User: The target is a polyketide cyclase.

Target sequence: MKDISSAITIAAHPDKIWNVLTDFSLYAVWNPFIRAASGSPVSGTSLKIRNCPPGGKPMSFRPTVLAARRGHELRWRGRLILPGLFDGEHYFTLKPVGSGTLFTQGERFSGLLVGLVGSTTFEKVEQGMKAMNKVLRQRAETDTG

Starting minibinder sequence: GIRELVRYLVKFAKDPNDDEDFMELRDAFDEFYDENRELFDAYEEDDDDFDDDDDERQDALFLFDFARGVIRAREDDDDDDARR

A model of the two together, with the target as the first chain:
């Protein structure tokens, strides 16, 4: 199992960040890592997610939402190849800190083939998360309603 | 197909230092590429709007990138060892 995560402090209420995070129709406008998303952020439903880490090519997945707790946690999981061989669990958590929010994004990779993935691949995933976190912060801190 | 390349990936994962398993994986990857040449050529043309709604074709694309990364990492490790 390999867990990659990145955190950023955002000067906005968790509910405002949640609204930006769950408005999937706008991902194609701002999100440099998760270039598109569709579906409902409701536990048990399937999403279509289109990822592109830095230096990589876009690829689509159909994960299942595991948790969608407004202002607290959005989590989904899906196979990246076949179940049990290479699976990914993507998560976002929001925790109030002072007058703002600690926003964490990460992914847990699991399965028989995880050990074959080079460290450079995980570094690119982390870079993508950091880039997304920065733009999400900019959008959440802008007074857009 | 997908299941055959996966079988060689799993075999290689059990002993990543086995040269014969690596050669078999590389051969299986080449065959997998040939079986899906049109799909992978279109994907490699760096089309940001490329999106295939067929789940099996998406699985093939991910497996292609994954296996290629595994092969490249093994070849890079060999080069690094030669430089030391």
């Amino acid at each position: 199992m390999k867990d990659i995560s990145s955190a950023i402090t955002i000067a906005a209420h968790p509910d405002k960040i949640w609204n930006v995070l769950t408005d999937f129709s706008l991902y194609a406008v701002w999100n440099p890592f998760i270039r598109a998303a569709s579906g409902s952020p409701v536990s048990g439903t399937s999403l279509k997610i289109r990822n592109c880490p830095p230096g990589g090519k876009p690829m689509s997945f159909r994960p299942t939402v595991l948790a969608a707790r407004r202002g607290h946690e959005l989590r989904w999981r899906g196979r990246l190849i076949l179940p049990g061989l290479f699976d990914g669990e993507h998560y976002f958590t929001l925790k109030p800190v002072g007058s703002g929010t600690l926003f964490t994004q990460g992914e847990r990779f699991s399965g028989l083939l995880v050990g074959l993935v080079g460290s450079t691949t995980f570094e690119k995933v982390e870079q993508g998360m950091k880039a997304m976190n920065k733009v999400l912060r900019q959008r959440a801190e802008t007074d857009t309603g | 197909g997908i299941r055959e390349l996966v079988r060689y990936l799993v075999k290689f994962a059990k002993d990543p230092n086995d040269d014969e398993d690596f050669m078999e994986l590389r051969d299986a990857f080449d065959e997998f590429y040939d079986e899906n040449r049109e799909l992978f050529d279109a994907y490699e043309e760096d089309d940001d709007d490329f999106d295939d709604d067929d789940d099996e074709r998406q699985d093939a694309l991910f497996l292609f990138d994954f296996a290629r990364g595994v092969i490249r990492a093994r070849e890079d490790d060999d080069d690094d060892d030669a430089r030391r």

Reply: All structures and binding effects discussed here come from computation, not from measurement.

User: Binder V6 rests against target L85, D48 grazes target R50 and P58, and Q58 hydrogen-bonds to the backbone of target S60. Does V6S/D48E/Q58M improve binding?

Reply: Yes, an improvement is predicted, and this variant becomes the template, the design that further mutations build on. S6 lightly touches target I81, L82 and L85, E48 grazes target R35, R50 and P58, and M58 lies against target S60. Binder E44 also gains a salt bridge to target K57. With three simultaneous mutations, none can take the credit alone.

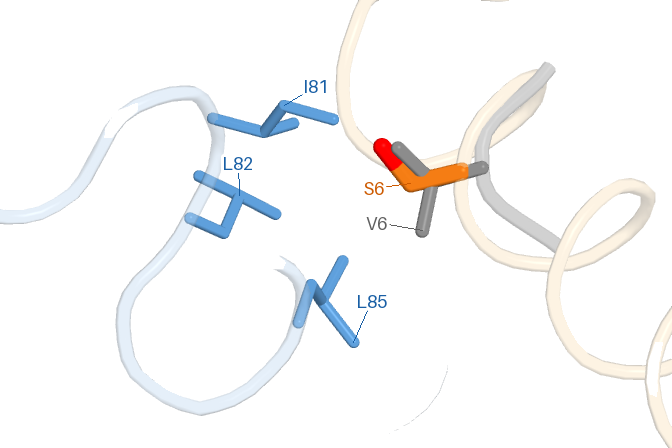
V6S beside target I81, L82 and L85, with the old side chain gray, the new one orange and target residues blue. The close-ups each come from a single predicted structure, whose polar contacts are dashed; the text goes by what most predictions agree on, which may be fewer bonds.

User: L9, in the binder's first helix, sits against target L113. Does L9Q reduce the binder's hold?

Reply: Yes, the predicted hold is greatly reduced, so L9 stays. The variant cannot be placed reliably on the target, leaving its contacts unknown. A polar amide is probably a poor substitute for leucine against this hydrophobic surface.

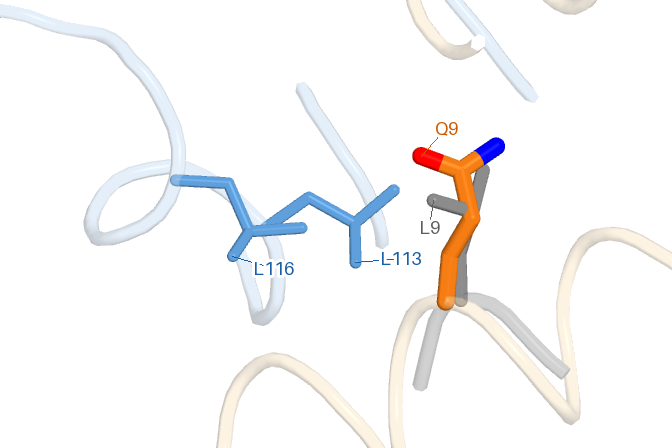
L9Q with target L113 and L116.

User: Binder V10 contacts target L112 and L113, D47 leans on target K57, and L61 brushes target M59. Does V10I/D47E/L61Y retain, exceed or fall short of the template's binding?

Reply: It is predicted to fall short and is set aside. I10 contacts target L85 and L112 but leaves L113, E47 moves to target P58, and Y61 finds no stable partner. Binder Y43 also loses its packing with target M59, F50 its backbone hydrogen bond to target R50, and D51 its salt bridge to target K48. These scattered losses may explain the decline, but cannot be traced to one mutation.

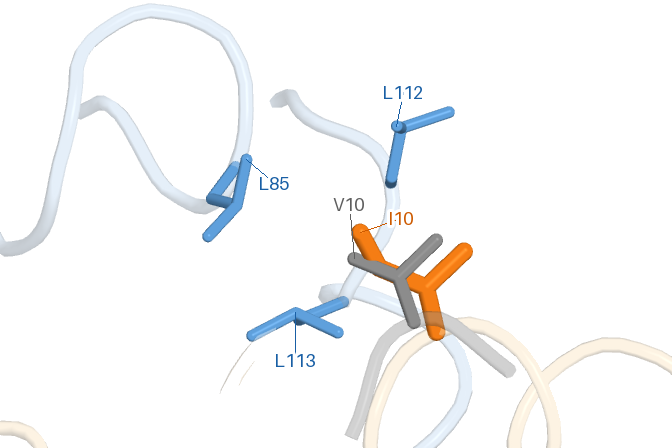
V10I with target L85, L112 and L113.

User: I2, near the start of the binder's first helix, touches target L82. Will I2F let the binder engage more strongly?

Reply: Yes, more strongly in the prediction, and F2 joins the template. It covers both I81 and L82 of the target, while binder V10 gains contact with target L85. The larger ring likely buries more hydrophobic surface, outweighing a lost hydrogen bond between binder D51 and target S60.

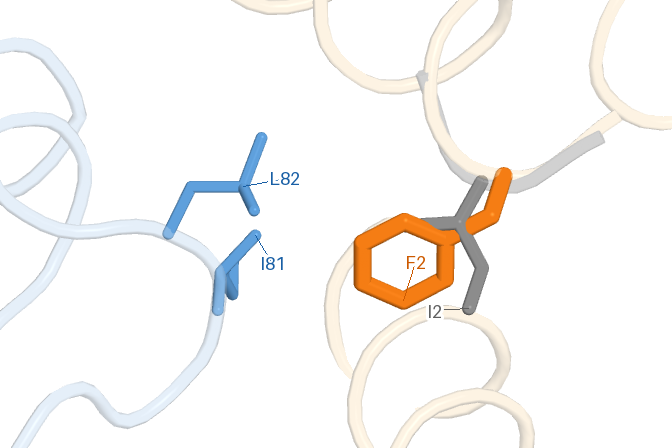
I2F with target I81 and L82.

User: Besides F2 on that patch, the binder has D52 making a backbone hydrogen bond to target K48 and a salt bridge to target R50, and F62 nestled among target M59, F61, L80, I81 and F86. Is F2E/D52P/F62M an improvement?

Reply: No, a regression is predicted, and the template stands. E2 has no lasting contact, P52 only skims target K48, and M62 keeps just target M59 and L80. Binder E48 gains a salt bridge to target R35 and D51 a hydrogen bond to target S60, but these apparently do not compensate. Removing both aromatic rings is a plausible cause, though the proline in the loop may contribute.

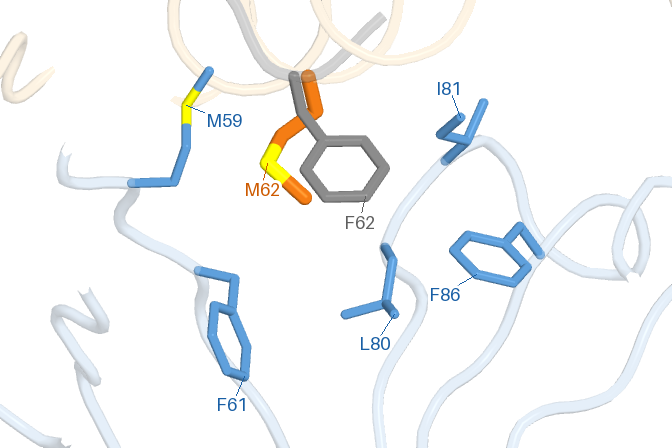
F62M with target M59, F61, L80, I81 and F86.

User: Binder A13 lies against target L116, E44 now only grazes target K57, and D52 holds target K48 and R50. Does A13I/E44W/D52E loosen the hold?

Reply: Yes, the computed hold is far weaker, and none of these is kept. I13 contacts target L113, G115 and L116, while W44 hardly reaches target K57. E52 keeps the bridge to target R50 but trades target K48 for packing against P58 and a backbone hydrogen bond to S60. The contacts do not readily explain so large a drop; crowding by I13 is one possibility.

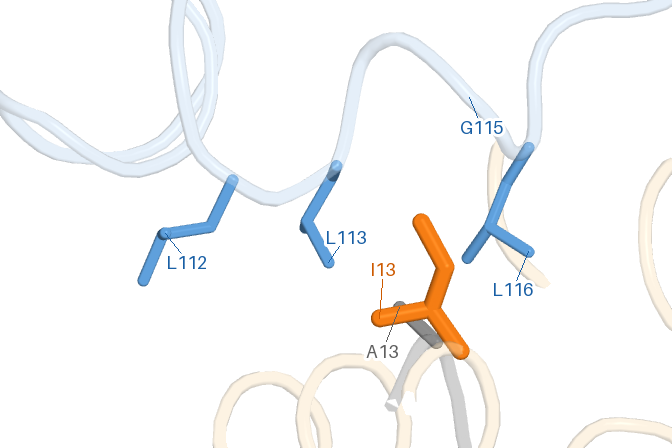
A13I with target L112, L113, G115 and L116.

User: Binder R3 brushes target L82. In the second helix, Y43 rests on target K57 and M59 with a backbone hydrogen bond to K57, which E44 also grazes. Does R3E/Y43F/E44A match, exceed or fall short of the template?

Reply: It roughly matches it in predicted binding, so the template is unchanged. E3 and A44 make no consistent contact, and F43 still lies against target K57 and M59 without the hydrogen bond. This suggests that the ring does the useful work at 43, although opposing effects could be cancelling.

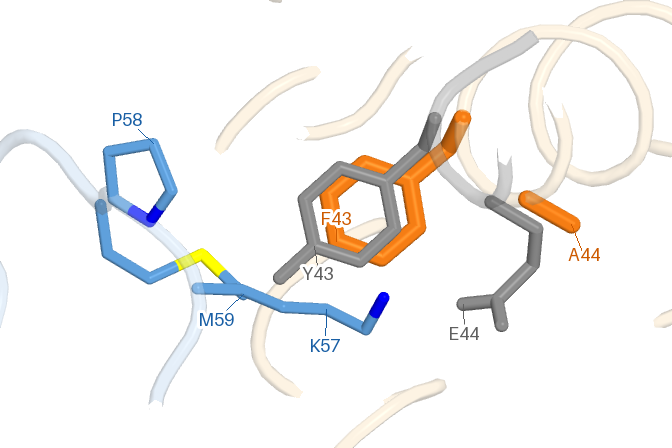
Y43F and E44A with target K57, P58 and M59.

User: D55, in the binder's third helix, lies against target R62 and forms a salt bridge with it. Will D55E strengthen engagement?

Reply: No, modelled engagement is about as strong, and D55 remains. E55 still touches target R62, but its salt bridge moves to target R79. Exchanging one arginine partner for another seems an even trade.

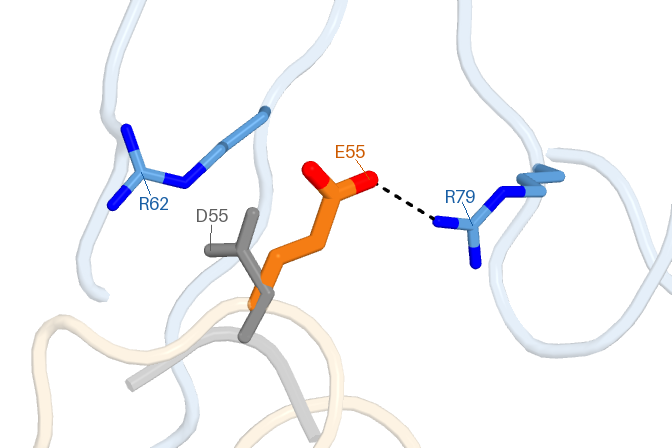
D55E with target R62 and R79.

User: Binder D52 engages target K48 and R50, D59 forms a salt bridge with target R79, and L63 contacts target I81. Does D52E/D59Y/L63I improve binding?

Reply: No, predicted binding regresses, and the variant is dropped. E52 keeps the backbone bond to target K48 but loses the R50 bridge. Y59 lies along target R79 and hydrogen-bonds to it, and I63 stays on target I81. Target F61 now meets binder M58 instead of F62, and binder D51 regains its bond to target S60. D52E has appeared in two weaker variants, but never alone, so its role is uncertain.

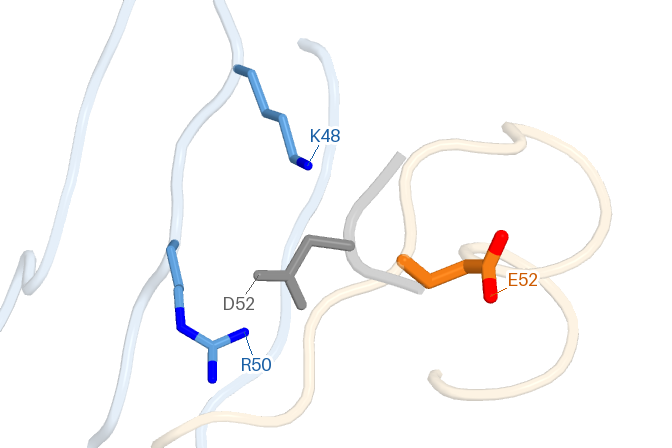
D52E with target K48 and R50.

User: V70, farther along the binder's third helix, sits against target L116. Does V70M reduce the hold?

Reply: Yes, the predicted hold drops sharply, so V70 stays. M70 still contacts target L116, and binder D51 even gains a hydrogen bond to target S60, so the contacts leave the loss unexplained. Perhaps a long, flexible side chain fits poorly where compact valine sits.

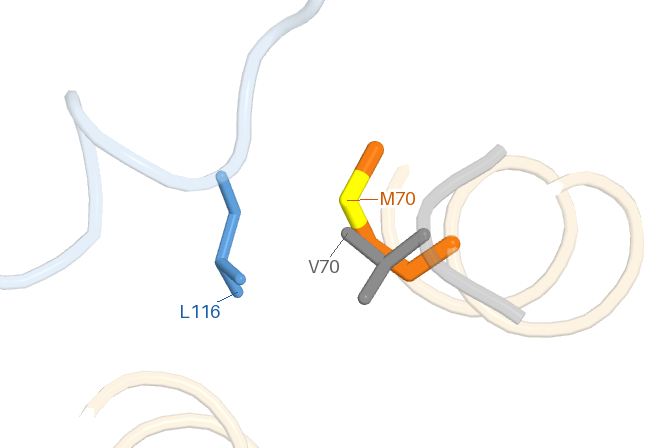
V70M with target L116.

User: Binder S6 only lightly touches target I81, L82 and L85. Does S6Q retain, exceed or fall short of the template's binding?

Reply: It falls far short in the prediction, and S6 is kept. Q6 presses against all three residues, but binder F2 loses target I81 and L82, and binder F62 loses target F61. The longer polar side chain likely displaces the F2 ring from a surface better suited to a hydrophobic partner.

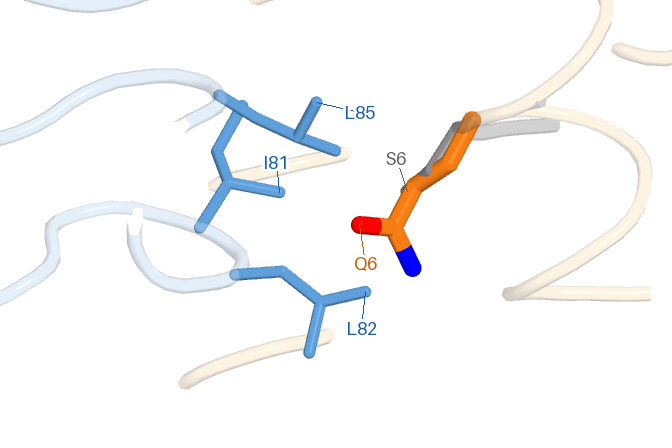
S6Q with target I81, L82 and L85.

User: Binder M58 rests on target S60, D59 pairs with target R79, and F62 sits among target M59, F61, L80, I81 and F86. Will M58Q/D59L/F62W engage more strongly?

Reply: No, it is expected to engage far less strongly, and the template holds. Q58 touches target S60 and bonds to its backbone, while L59 lies against target R79 and I81. W62 also bonds to that backbone and keeps target M59 and L80, but loses F61, I81 and F86. Binder F2 slips off target I81 too. Tryptophan may fit this hydrophobic site poorly, though its effect is not isolated.

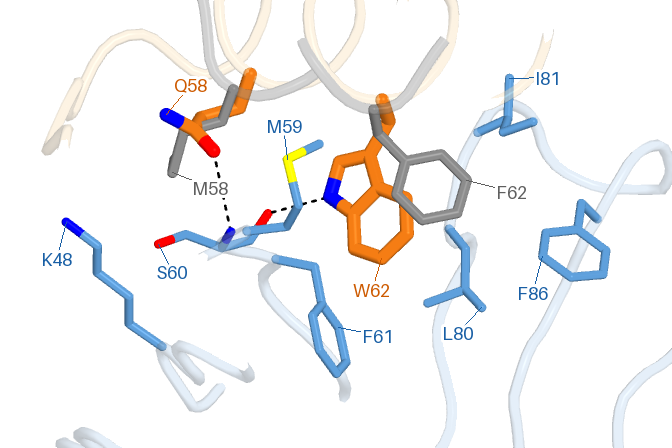
F62W and M58Q with target residues including M59, S60, F61, L80, I81 and F86.

User: Binder L9 contacts target L113. Does L9I represent an improvement?

Reply: No, a computed regression, so leucine remains. I9 still meets target L113, so the contact alone gives no explanation. Isoleucine branches closer to the backbone, which may suit the helix or the local fit less well. Together with L9Q, this suggests that both shape and hydrophobicity matter here.

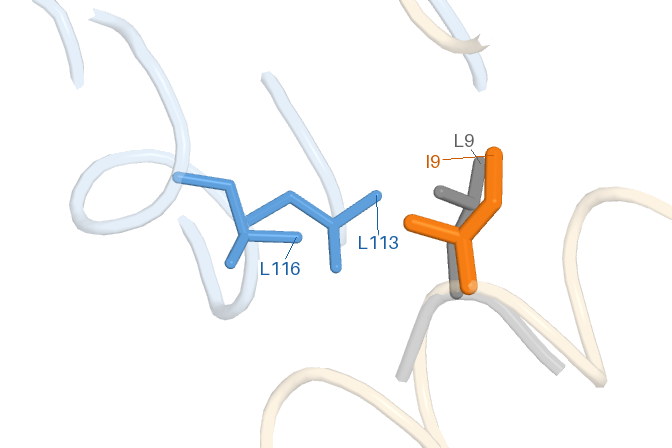
L9I with target L113 and L116.

User: D59, in the binder's third helix, forms a salt bridge with target R79. Does D59K weaken the hold?

Reply: No, the predicted hold becomes firmer, and K59 enters the template. It only skims target R79, L80 and I81. Binder D51 gains a hydrogen bond to target S60, M58 replaces F62 against target F61, and D55 loses its salt bridge to target R62. These contacts do not clearly explain the gain. The nearby interface may settle more favorably, and the original bridge appears dispensable.

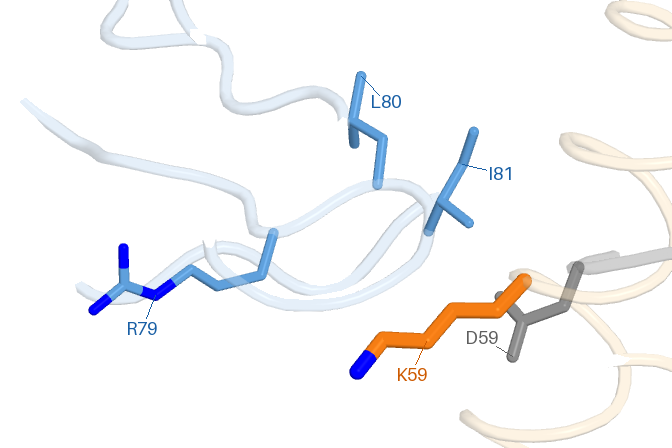
D59K with target R79, L80 and I81.

User: D65, on the same binder helix, lies against target M59. Does D65E retain, exceed or fall short of the template's binding?

Reply: It retains about the same predicted binding and is not adopted. E65 keeps target M59 and adds a salt bridge to target K57, as does binder D47. Such bridges may add little because the charged groups give up favorable interactions with water to form them.

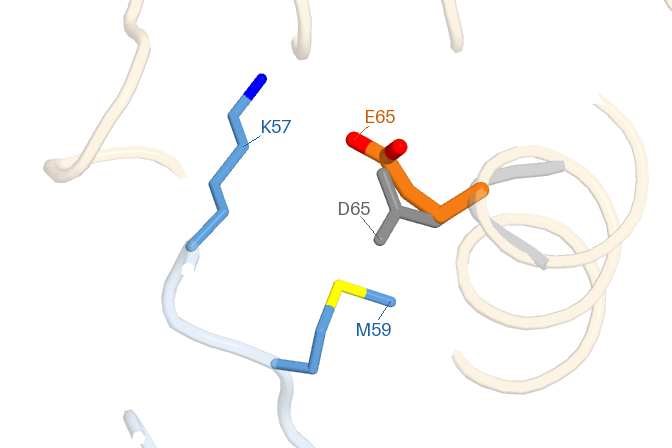
D65E with target K57 and M59.

User: E45, in the binder's second helix, has no regular contact with the target. Will E45A make engagement stronger?

Reply: No, it is modelled as about equally strong, and E45 stays. A45 has no stable partner either, which probably explains the indifference.

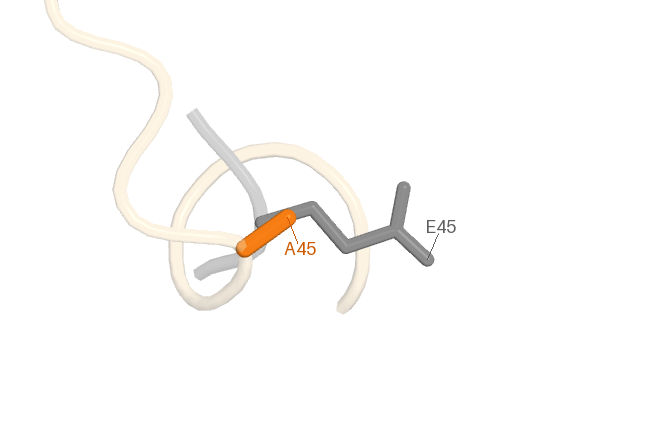
E45A, with no target residue near enough to be drawn.

User: Which design is best overall, and what does this target want from a binder?

Reply: The best carries I2F/V6S/D48E/Q58M/D59K. It is predicted to bind far better than the start, with a confidently modelled interface.

Final sequence: GFRELSRYLVKFAKDPNDDEDFMELRDAFDEFYDENRELFDAYEEDDEDFDDDDDERMKALFLFDFARGVIRAREDDDDDDARR

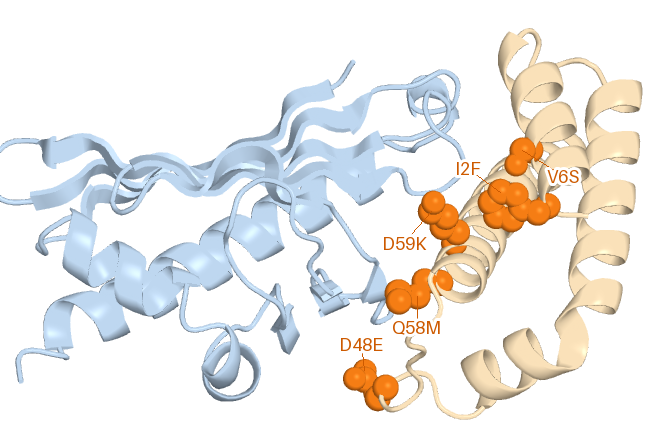
The whole final complex, with the target pale blue, the binder pale orange and side chains that differ from the start as orange spheres.

The predictions favor closely fitted hydrophobic side chains on the binder's first and third helices. Phenylalanine at 2 covers target I81 and L82, apparently helped by a small residue at 6. Binder L9 and V10 meet target L113, while F12, A13 and V70 gather around target L116. Binder F62 contacts target M59, L80, I81 and F86, and F66, which no variant tests, spans both patches.

Alongside, binder Y43 lays its ring on target K57 and M59, and M58 follows target S60, F61 and R62. The binder's acidic loop complements a basic patch, with E48 pairing with target R35, D51 with target K48 and R50, and D53 with target K48. At binder position 59, however, lysine is favored over aspartate.

The predictions disfavor glutamine at binder positions 6 and 9, isoleucine at 9 and methionine at 70. Replacing F62 also looks unfavorable, though that evidence comes only from combined mutations. Shifting or adding salt bridges through 55 or 65 brings no clear predicted gain, so preserving the hydrophobic fit comes first.